# Reading an antibody interface with a LytTR-type domain

The target is an HTH LytTR-type domain-containing protein from Sphingobacterium.

Target sequence: MNTILISHLFVEEGKRLRRIAVQDIRYLKAAGDYTVIYLDKGEFVSSSGIGSIERKLDPSRFMRVHRSFIVNLEHIDACHRDIGRLYLIMKNGQQIGVGKRYMHQIKSLIL

Starting antibody Fv, numbered sequentially along each chain: VH: QVQLVQSGAEVKKPGASVKVSCKAFGYSLTSGSIHWVRQAPGQGLEWVGWIYPRSNITNYAQKFQGRVTMTRDTSISTAYMELSRLRSDDTAVYYCARADYNLDALDIWGQGTMVTVSS VL: DIQMTQSPSSVSASVGDRVTIACRASESIGNFLNWYQQRPGKAPQLLIYATSRLHSGVPSRFSGSGSGTDFTLTINSLQPEDFATYYCQQNLDGRLTFGGGTKLEIK

The two are predicted to dock like this:
Amino acid sequence: MNTILISHLFVEEGKRLRRIAVQDIRYLKAAGDYTVIYLDKGEFVSSSGIGSIERKLDPSRFMRVHRSFIVNLEHIDACHRDIGRLYLIMKNGQQIGVGKRYMHQIKSLIL
Amino acid sequence: QVQLVQSGAEVKKPGASVKVSCKAFGYSLTSGSIHWVRQAPGQGLEWVGWIYPRSNITNYAQKFQGRVTMTRDTSISTAYMELSRLRSDDTAVYYCARADYNLDALDIWGQGTMVTVSS
Amino acid sequence: DIQMTQSPSSVSASVGDRVTIACRASESIGNFLNWYQQRPGKAPQLLIYATSRLHSGVPSRFSGSGSGTDFTLTINSLQPEDFATYYCQQNLDGRLTFGGGTKLEIK
Repeated sequence: MNTILISHLFVEEGKRLRRIAVQDIRYLKAAGDYTVIYLDKGEFVSSSGIGSIERKLDPSRFMRVHRSFIVNLEHIDACHRDIGRLYLIMKNGQQIGVGKRYMHQIKSLIL
Repeated sequence: QVQLVQSGAEVKKPGASVKVSCKAFGYSLTSGSIHWVRQAPGQGLEWVGWIYPRSNITNYAQKFQGRVTMTRDTSISTAYMELSRLRSDDTAVYYCARADYNLDALDIWGQGTMVTVSS
Repeated sequence: DIQMTQSPSSVSASVGDRVTIACRASESIGNFLNWYQQRPGKAPQLLIYATSRLHSGVPSRFSGSGSGTDFTLTINSLQPEDFATYYCQQNLDGRLTFGGGTKLEIK
């Protein structure tokens, strides 16, 4: 039996499709009707909205945590709890607040 | 040395258009986004929009939708902002600024271009 | 859009003083909050990013703190060159908004 893990994705960049490595993606952030894909080195802008992108991403690797954010689970360093709030601390130090609508997904990862 | 150099001051009449240029030195224009921010005399900073030069994607503040066009020419490392149907309240200094992907902030600013709209 | 409210709108202080400037967001923005310094007649300059991280070349007398909706910029031991207007700015959703600014006058 061969299991093939998808390790790369394509982002439309003008008339070209740019290949990006999934492991390099830190998180995706909404920007109006577009989505910015943040990598360890650089960024790419997709013409697709964040909801459309969410449906195409592997849910075992990526999780929508806010109306504006999809995170790569491998790039989460910690989850910080404050009264009535959850924040993700990303490996690069960025803090992403978990939206109330999305809290159940993150809480399911807490033992 | 990284810098953004903008075109010179402009004086326009109401109803005209203006096109401001922003030339990048010391880095690749396609390595990040360019934001445009304006400041009316004695007032605060107002975001106009951004362009992603690599693939020519733009996003404008609602207030400017339909009147602003942001473009670029990557062969000469230059971004442009064109504002049409000018009004006297468009009188402002217009800045271009680079967004750095690691900082999520506007780390390099042009010197600004004064656009004066008067009858 | 996310509204940013700065207070005070202006402040006068003496060299050597400690000054704090407040910034409040209309909704939680995590730590996606930047501070800019604008000296008279000059373009803004990045001072602090990600709430508390000093940009390269910024003196250590500047510091930022806060999270969520409430943020502060602190200047310890105010210097004459700190006469400027300070702006906070959010970048949560790619539609940037700035605070109204705080003008710092040094006596």

Every structure and binding outcome here is computed, not measured.

## Contacts from CDR-L1 and CDR-H3

Light-chain Asn31, in CDR-L1, hydrogen-bonds to target Gln94 and rests against Gln95. What does Asn31→Tyr do to the starting design, our initial baseline?

Prediction: By the model, the variant is about as likely to bind, and the baseline stays. Tyr31 keeps the contact with target Gln95 and reaches Tyr87, but gives up the Gln94 bond. Elsewhere, light-chain Arg53 hydrogen-bonds to the target Gly93 backbone, and light-chain Ser67 to target Arg85. The gains may simply offset the loss.

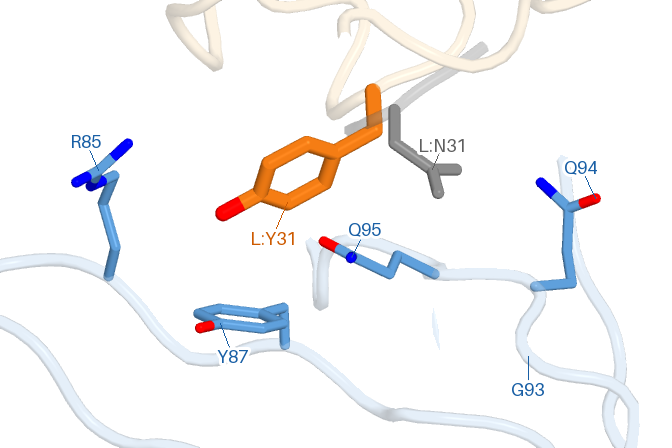
Light-chain Asn31→Tyr, with the old side chain gray, the new one orange, and target residues including Tyr87, Gln94 and Gln95 blue. Dashes in these pictures mark polar contacts in a single prediction; some don't hold up in repeat predictions, and the text doesn't count them.

In CDR-H3, heavy-chain Tyr101 lies against target Gly42 and Glu43, while heavy-chain Asn102 grazes target Arg26. What follows from Tyr101→Asp together with Asn102→Thr?

Prediction: Binding becomes far less likely in the model, and neither replacement is kept. No reliable pose emerges to show new contacts. Aspartate could be repelled by target Glu43, but its effect cannot be separated from the threonine's.

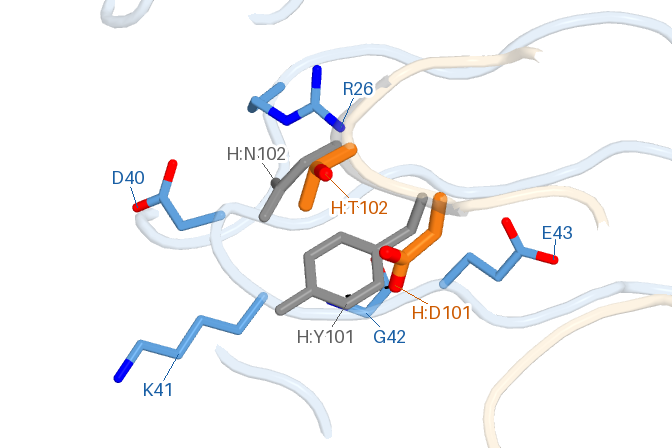
Heavy-chain Tyr101→Asp and Asn102→Thr, with target Arg26, Gly42 and Glu43.

Suppose heavy-chain Tyr101→Asn comes alone, exchanging the ring beside target Gly42 and Glu43 for a neutral amide. How does that fare?

Prediction: The model rates this variant less likely to bind, so tyrosine stays. Its placement on the target is uncertain. In these surroundings, the smaller side chain may not make up for the ring's packing.

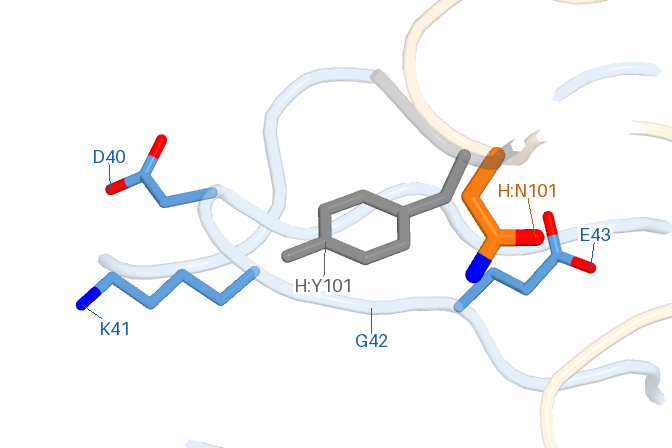
Heavy-chain Tyr101→Asn, with target Asp40, Lys41, Gly42 and Glu43.

## Around target Val45, Glu13 and Arg67

Heavy-chain Tyr52, in CDR-H2, sits against target Val45, and light-chain Glu27, in CDR-L1, forms a salt bridge with target Arg67. What happens with heavy-chain Tyr52→Val plus light-chain Glu27→Ile?

Prediction: The pair is far less likely to bind, by the model, and is set aside without a dependable pose. Valine has less reach than tyrosine and isoleucine cannot form a salt bridge, so either could be responsible.

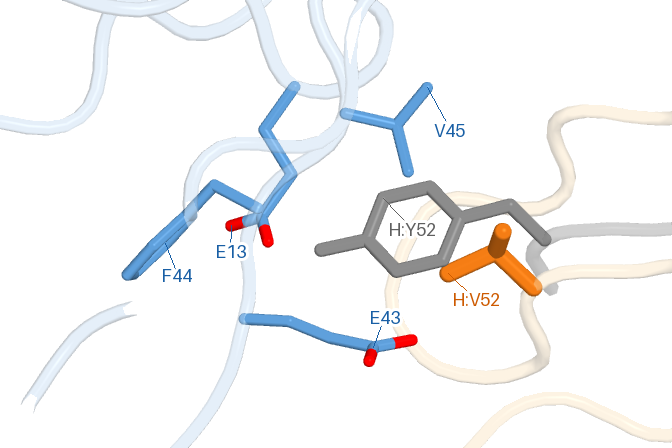
Heavy-chain Tyr52→Val, with target Glu43, Phe44 and Val45.

Heavy-chain Arg54, in CDR-H2, makes a salt bridge with target Glu13 but lies near the like-charged Arg18. Light-chain Asp93, in CDR-L3, skims target Lys29 through Gly32, Arg67 and Ser68. What if heavy-chain Arg54→Leu and light-chain Asp93→Asn remove both charges?

Prediction: The modelled likelihood of binding hardly moves, and the baseline holds. Leu54 still touches target Glu13, Asn93 remains peripheral, and light-chain Asn31 loses its bond to target Gln94. Relief from repulsion by target Arg18 may balance the lost salt bridge.

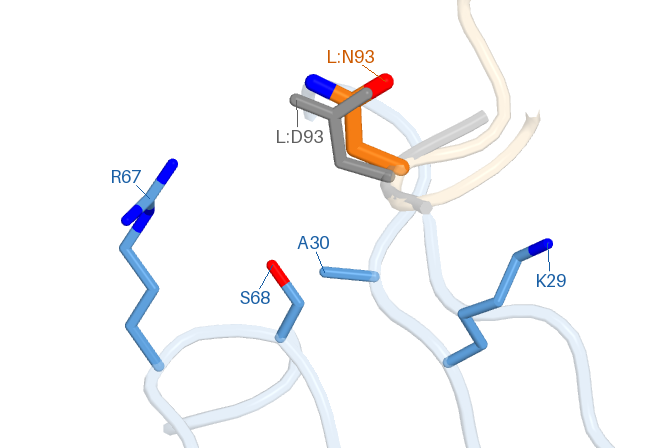
Light-chain Asp93→Asn, with target Lys29, Ala30, Arg67 and Ser68.

Heavy-chain Ser33, in CDR-H1, only just reaches target Glu43. Does the added bulk of Ser33→Tyr matter?

Prediction: The variant is about as likely to bind as the baseline, by the model, and is not adopted. Tyr33 meets target Val45, and heavy-chain Tyr52 gains a hydrogen bond to target Glu43. The contacts do not explain why these additions bring no benefit.

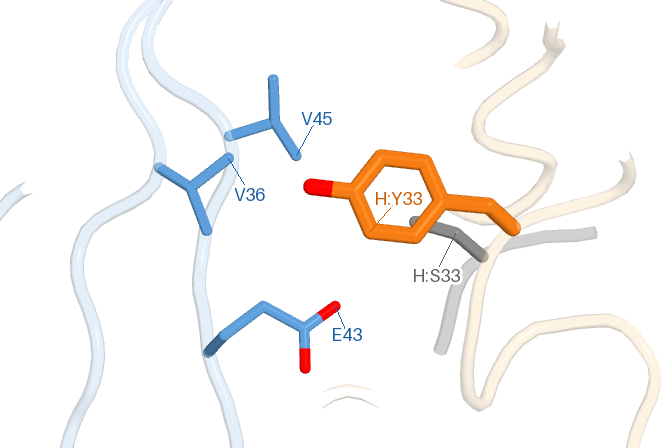
Heavy-chain Ser33→Tyr, with target Val36, Glu43 and Val45.

## CDR-L1, with positions in CDR-L3 and CDR-H2

The ring of light-chain Phe32, in CDR-L1, sits among target Lys29, Phe69 and Gln94. What does Phe32→Ile do?

Prediction: Isoleucine leaves the antibody less likely to bind in the model, so Phe32 remains. There is no trustworthy pose to inspect. A nonpolar side chain branched near the backbone may fit poorly here, and it offers no polar partner to target Lys29.

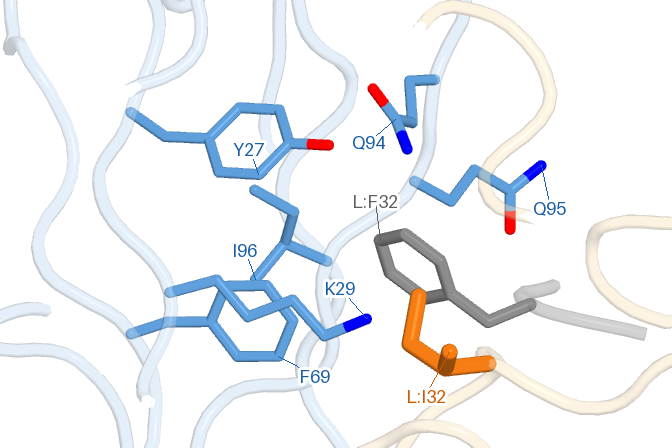
Light-chain Phe32→Ile, with target Lys29, Phe69 and Gln94.

Light-chain Asn31 bonds to target Gln94, while light-chain Asp93 lightly touches the target around Lys29 and Ser68. How do Asn31→Asp and Asp93→Phe fare together?

Prediction: By the model, this variant is far less likely to bind, and it is dropped. Its position on the target is unresolved. A new charge at light-chain 31 or crowding at 93 could be the cause.

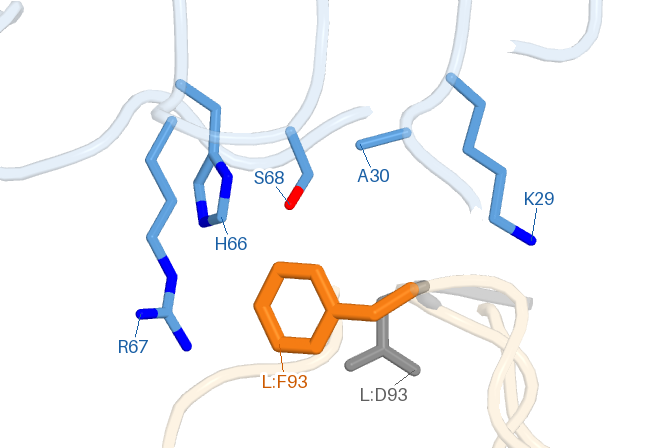
Light-chain Asp93→Phe, with target Lys29, His66, Arg67 and Ser68.

Light-chain Asn31 touches target Gln94 and Gln95, and its neighbour Phe32 touches target Lys29, Phe69 and Gln94. What comes of Asn31→Met with Phe32→Ala?

Prediction: The model makes binding far less likely and cannot place the antibody with confidence. The baseline is unchanged. Methionine lacks the amide's hydrogen bonding and alanine probably cannot reach target Phe69, though their shares of the loss are unknown.

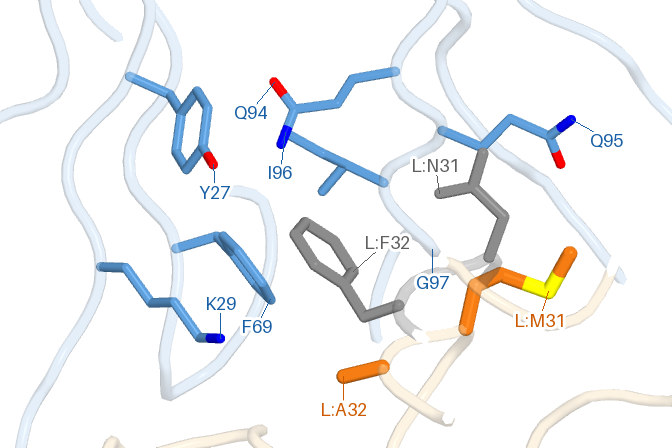
Light-chain Asn31→Met and Phe32→Ala, with target Lys29, Phe69, Gln94 and Gln95.

Heavy-chain Ser55, in CDR-H2, rests on target Glu13. What if heavy-chain Ser55→Asp accompanies light-chain Asn31→Leu, at the position bonded to target Gln94?

Prediction: This combination is far less likely to bind, according to the model, and is discarded. Without a reliable pose, the reasons are tentative: aspartate may repel target Glu13, and leucine's side chain cannot hydrogen-bond.

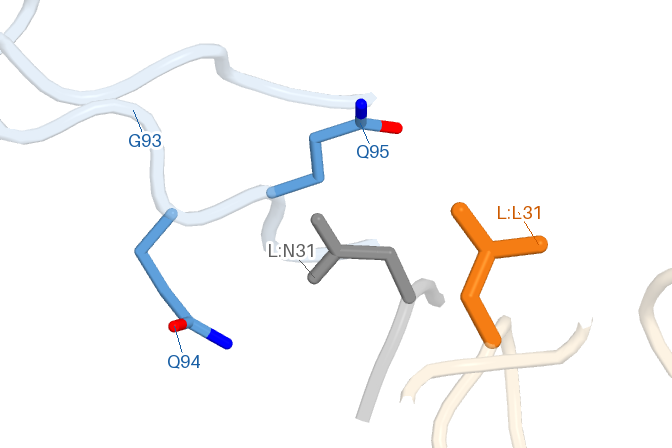
Light-chain Asn31→Leu, with target Gly93, Gln94 and Gln95.

Heavy-chain Ser55 still lies against target Glu13, and light-chain Gly30, in CDR-L1, scarcely meets target Tyr87. What follows from heavy-chain Ser55→Gln with light-chain Gly30→Ile?

Prediction: The variant is more likely to bind, by the model, and becomes the baseline. Gln55 hydrogen-bonds to the backbone of target Glu12 and Val45 and lies against Phe44 and Val45. Ile30 settles against target His66, Phe69, Ile96 and Gly97. Heavy-chain Tyr52 gains packing and a hydrogen bond with target Glu43, and heavy-chain Arg54 reaches target Phe44, while light-chain Asn31 loses its bond to target Gln94. A longer amide reaching exposed backbone and a hydrophobic group covering a largely nonpolar patch could both help, but neither is tested alone.

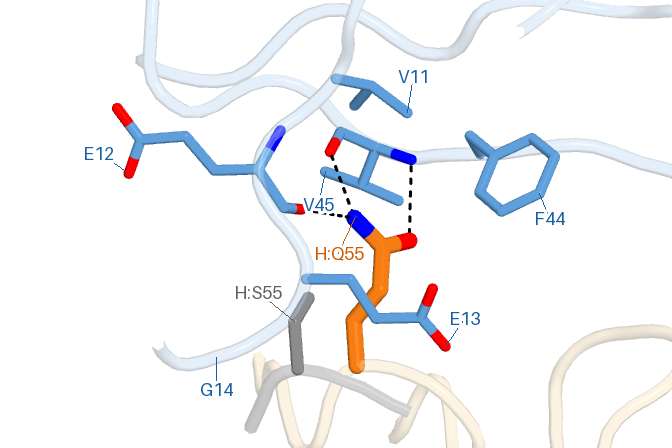
Heavy-chain Ser55→Gln, with target Glu12, Glu13, Phe44 and Val45.

In this baseline, light-chain Phe32 contacts target Lys29 and Phe69. What does Phe32→Gln do?

Prediction: The model finds binding more likely, and Gln32 is carried forward. It keeps the contact with target Phe69 and adds a hydrogen bond to Lys29. Glutamine seems to combine enough length for packing with a polar tip, which isoleucine and alanine lack, although those were tried before light-chain Ile30 was present.

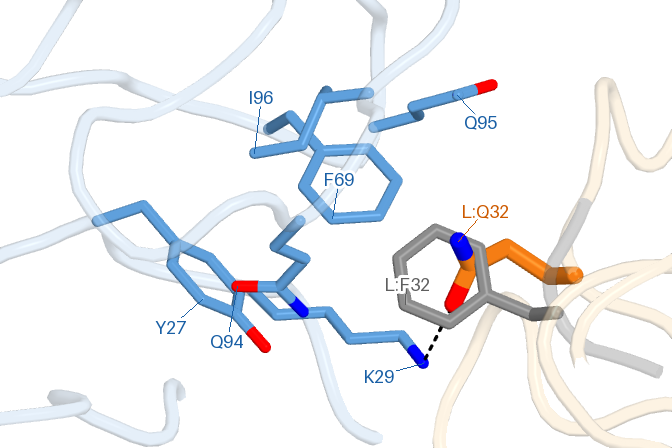
Light-chain Phe32→Gln, with target Tyr27, Lys29 and Phe69.

## Along the target's strands

Heavy-chain Ile57, in CDR-H2, leans on target Tyr34 and Val45. What is the effect of trimming a carbon with Ile57→Val?

Prediction: Binding is about equally likely in the model, and Ile57 stays. Valine touches the same target residues, and light-chain Arg95 gains contact with target Gly32. Either branched hydrophobic side chain appears adequate.

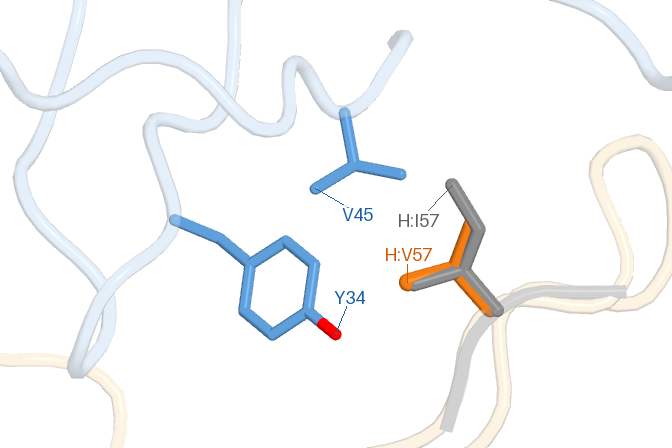
Heavy-chain Ile57→Val, with target Tyr34 and Val45.

Heavy-chain Arg54 now lies against target Glu13 and Phe44, still close to Arg18. What happens when Arg54→Gly removes the side chain?

Prediction: The model sees little change in the likelihood of binding, so the baseline stands. Gly54 only grazes target Glu13. Meanwhile, heavy-chain Asn59 meets target Tyr34, the heavy-chain Tyr101 backbone bonds to target Arg26, and heavy-chain Asp104 bonds to target Tyr38. As with leucine, this suggests that arginine contributes little on balance.

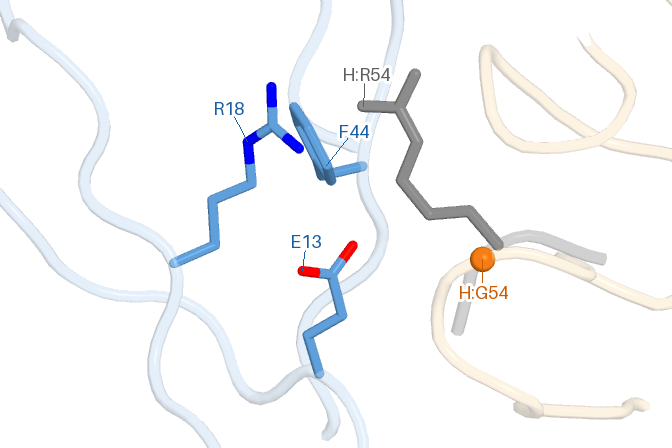
Heavy-chain Arg54→Gly, with target Glu13, Arg18 and Phe44.

Heavy-chain Thr58, in CDR-H2, brushes target Tyr34, and heavy-chain Tyr101 now spreads over target Tyr38, Lys41, Gly42 and Glu43. How does Thr58→Ala with Tyr101→Asn fare?

Prediction: Together they make the antibody more likely to bind, by the model, and both enter the baseline. Asn101 stays against target Tyr38 and hydrogen-bonds to Glu43, while Ala58 remains marginal. Heavy-chain Asn59 gains contact with target Tyr34, and light-chain Arg95 with target Gly32. The new bond is a plausible benefit, yet Tyr101→Asn alone was unfavorable in the starting design. The difference may come from Ala58 or from the replacements adopted in between.

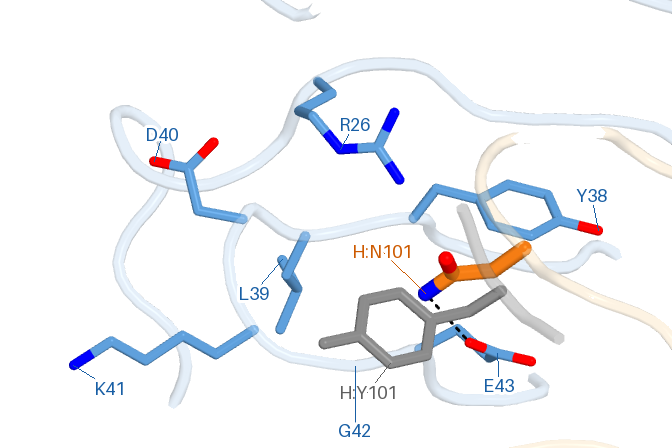
Heavy-chain Tyr101→Asn, with target Tyr38, Lys41, Gly42 and Glu43.

Heavy-chain Gln55 bonds to the backbone of target Glu12 and Val45, and light-chain Ile30 covers target His66, Phe69 and Gly97. What do heavy-chain Gln55→Val and light-chain Ile30→Ser do together?

Prediction: The model judges the variant far less likely to bind, and it is not kept. Val55 touches target Glu13 without the backbone bonds, and Ser30 only skims target His66 and Gly97. Heavy-chain Ile57 and Asn59 lose contact with target Val45 and Tyr34, respectively, as does light-chain Arg95 with target Gly32. Heavy-chain Arg54 gains a bond to the target Glu43 backbone and light-chain Asn31 meets target Tyr87, apparently too little to compensate. Both shorter side chains may contribute to the loss.

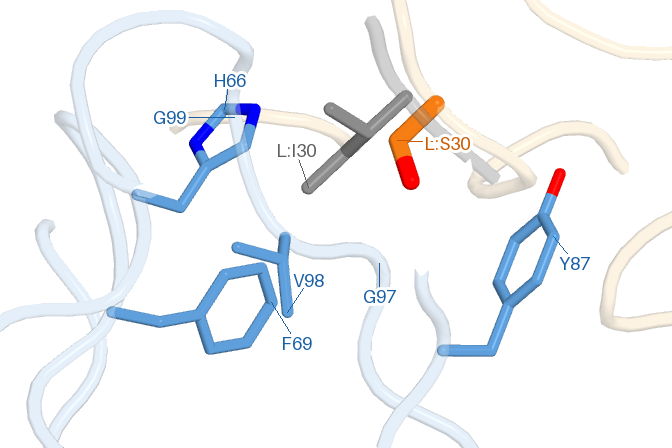
Light-chain Ile30→Ser, with target His66, Phe69 and Gly97.

## The whole interface

The best design carries heavy-chain Ser55→Gln, Thr58→Ala and Tyr101→Asn with light-chain Gly30→Ile and Phe32→Gln. By the model, it is far more likely to bind than the starting design, and its predicted interface is moderately confident.

Its sequence: VH: QVQLVQSGAEVKKPGASVKVSCKAFGYSLTSGSIHWVRQAPGQGLEWVGWIYPRQNIANYAQKFQGRVTMTRDTSISTAYMELSRLRSDDTAVYYCARADNNLDALDIWGQGTMVTVSS VL: DIQMTQSPSSVSASVGDRVTIACRASESIINQLNWYQQRPGKAPQLLIYATSRLHSGVPSRFSGSGSGTDFTLTINSLQPEDFATYYCQQNLDGRLTFGGGTKLEIK

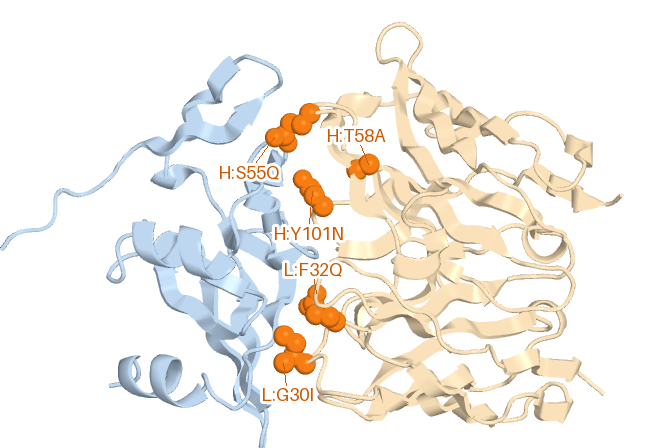
The whole final complex, with the target pale blue, the binder pale orange, and side chains that differ from the start as orange spheres.

In the light chain, the predictions favor glutamine at 32, which rests on target Phe69 while bonding to Lys29 and is the only gain isolated by a single replacement. They also favor hydrophobic light-chain Ile30 over target His66 and Phe69, paired with the long amide of heavy-chain Gln55 at the backbone of target Glu12 and Val45.

In the heavy chain, the favored design keeps aromatic Tyr52 against target Val45 and a branched hydrophobic residue at 57 against target Tyr34 and Val45. An amide at heavy-chain 101 can bond to target Glu43, though it is favored only alongside the other adopted replacements. Heavy-chain 54 appears tolerant.

The predictions caution against isoleucine at light-chain 32. Less firmly, because the evidence comes from paired replacements, they disfavor alanine there, aspartate facing target Glu13 or Glu43, and losing the salt bridge from light-chain Glu27 to target Arg67. The same qualified warning covers aspartate, methionine or leucine at light-chain 31, and shortening heavy-chain Gln55 and light-chain Ile30 together.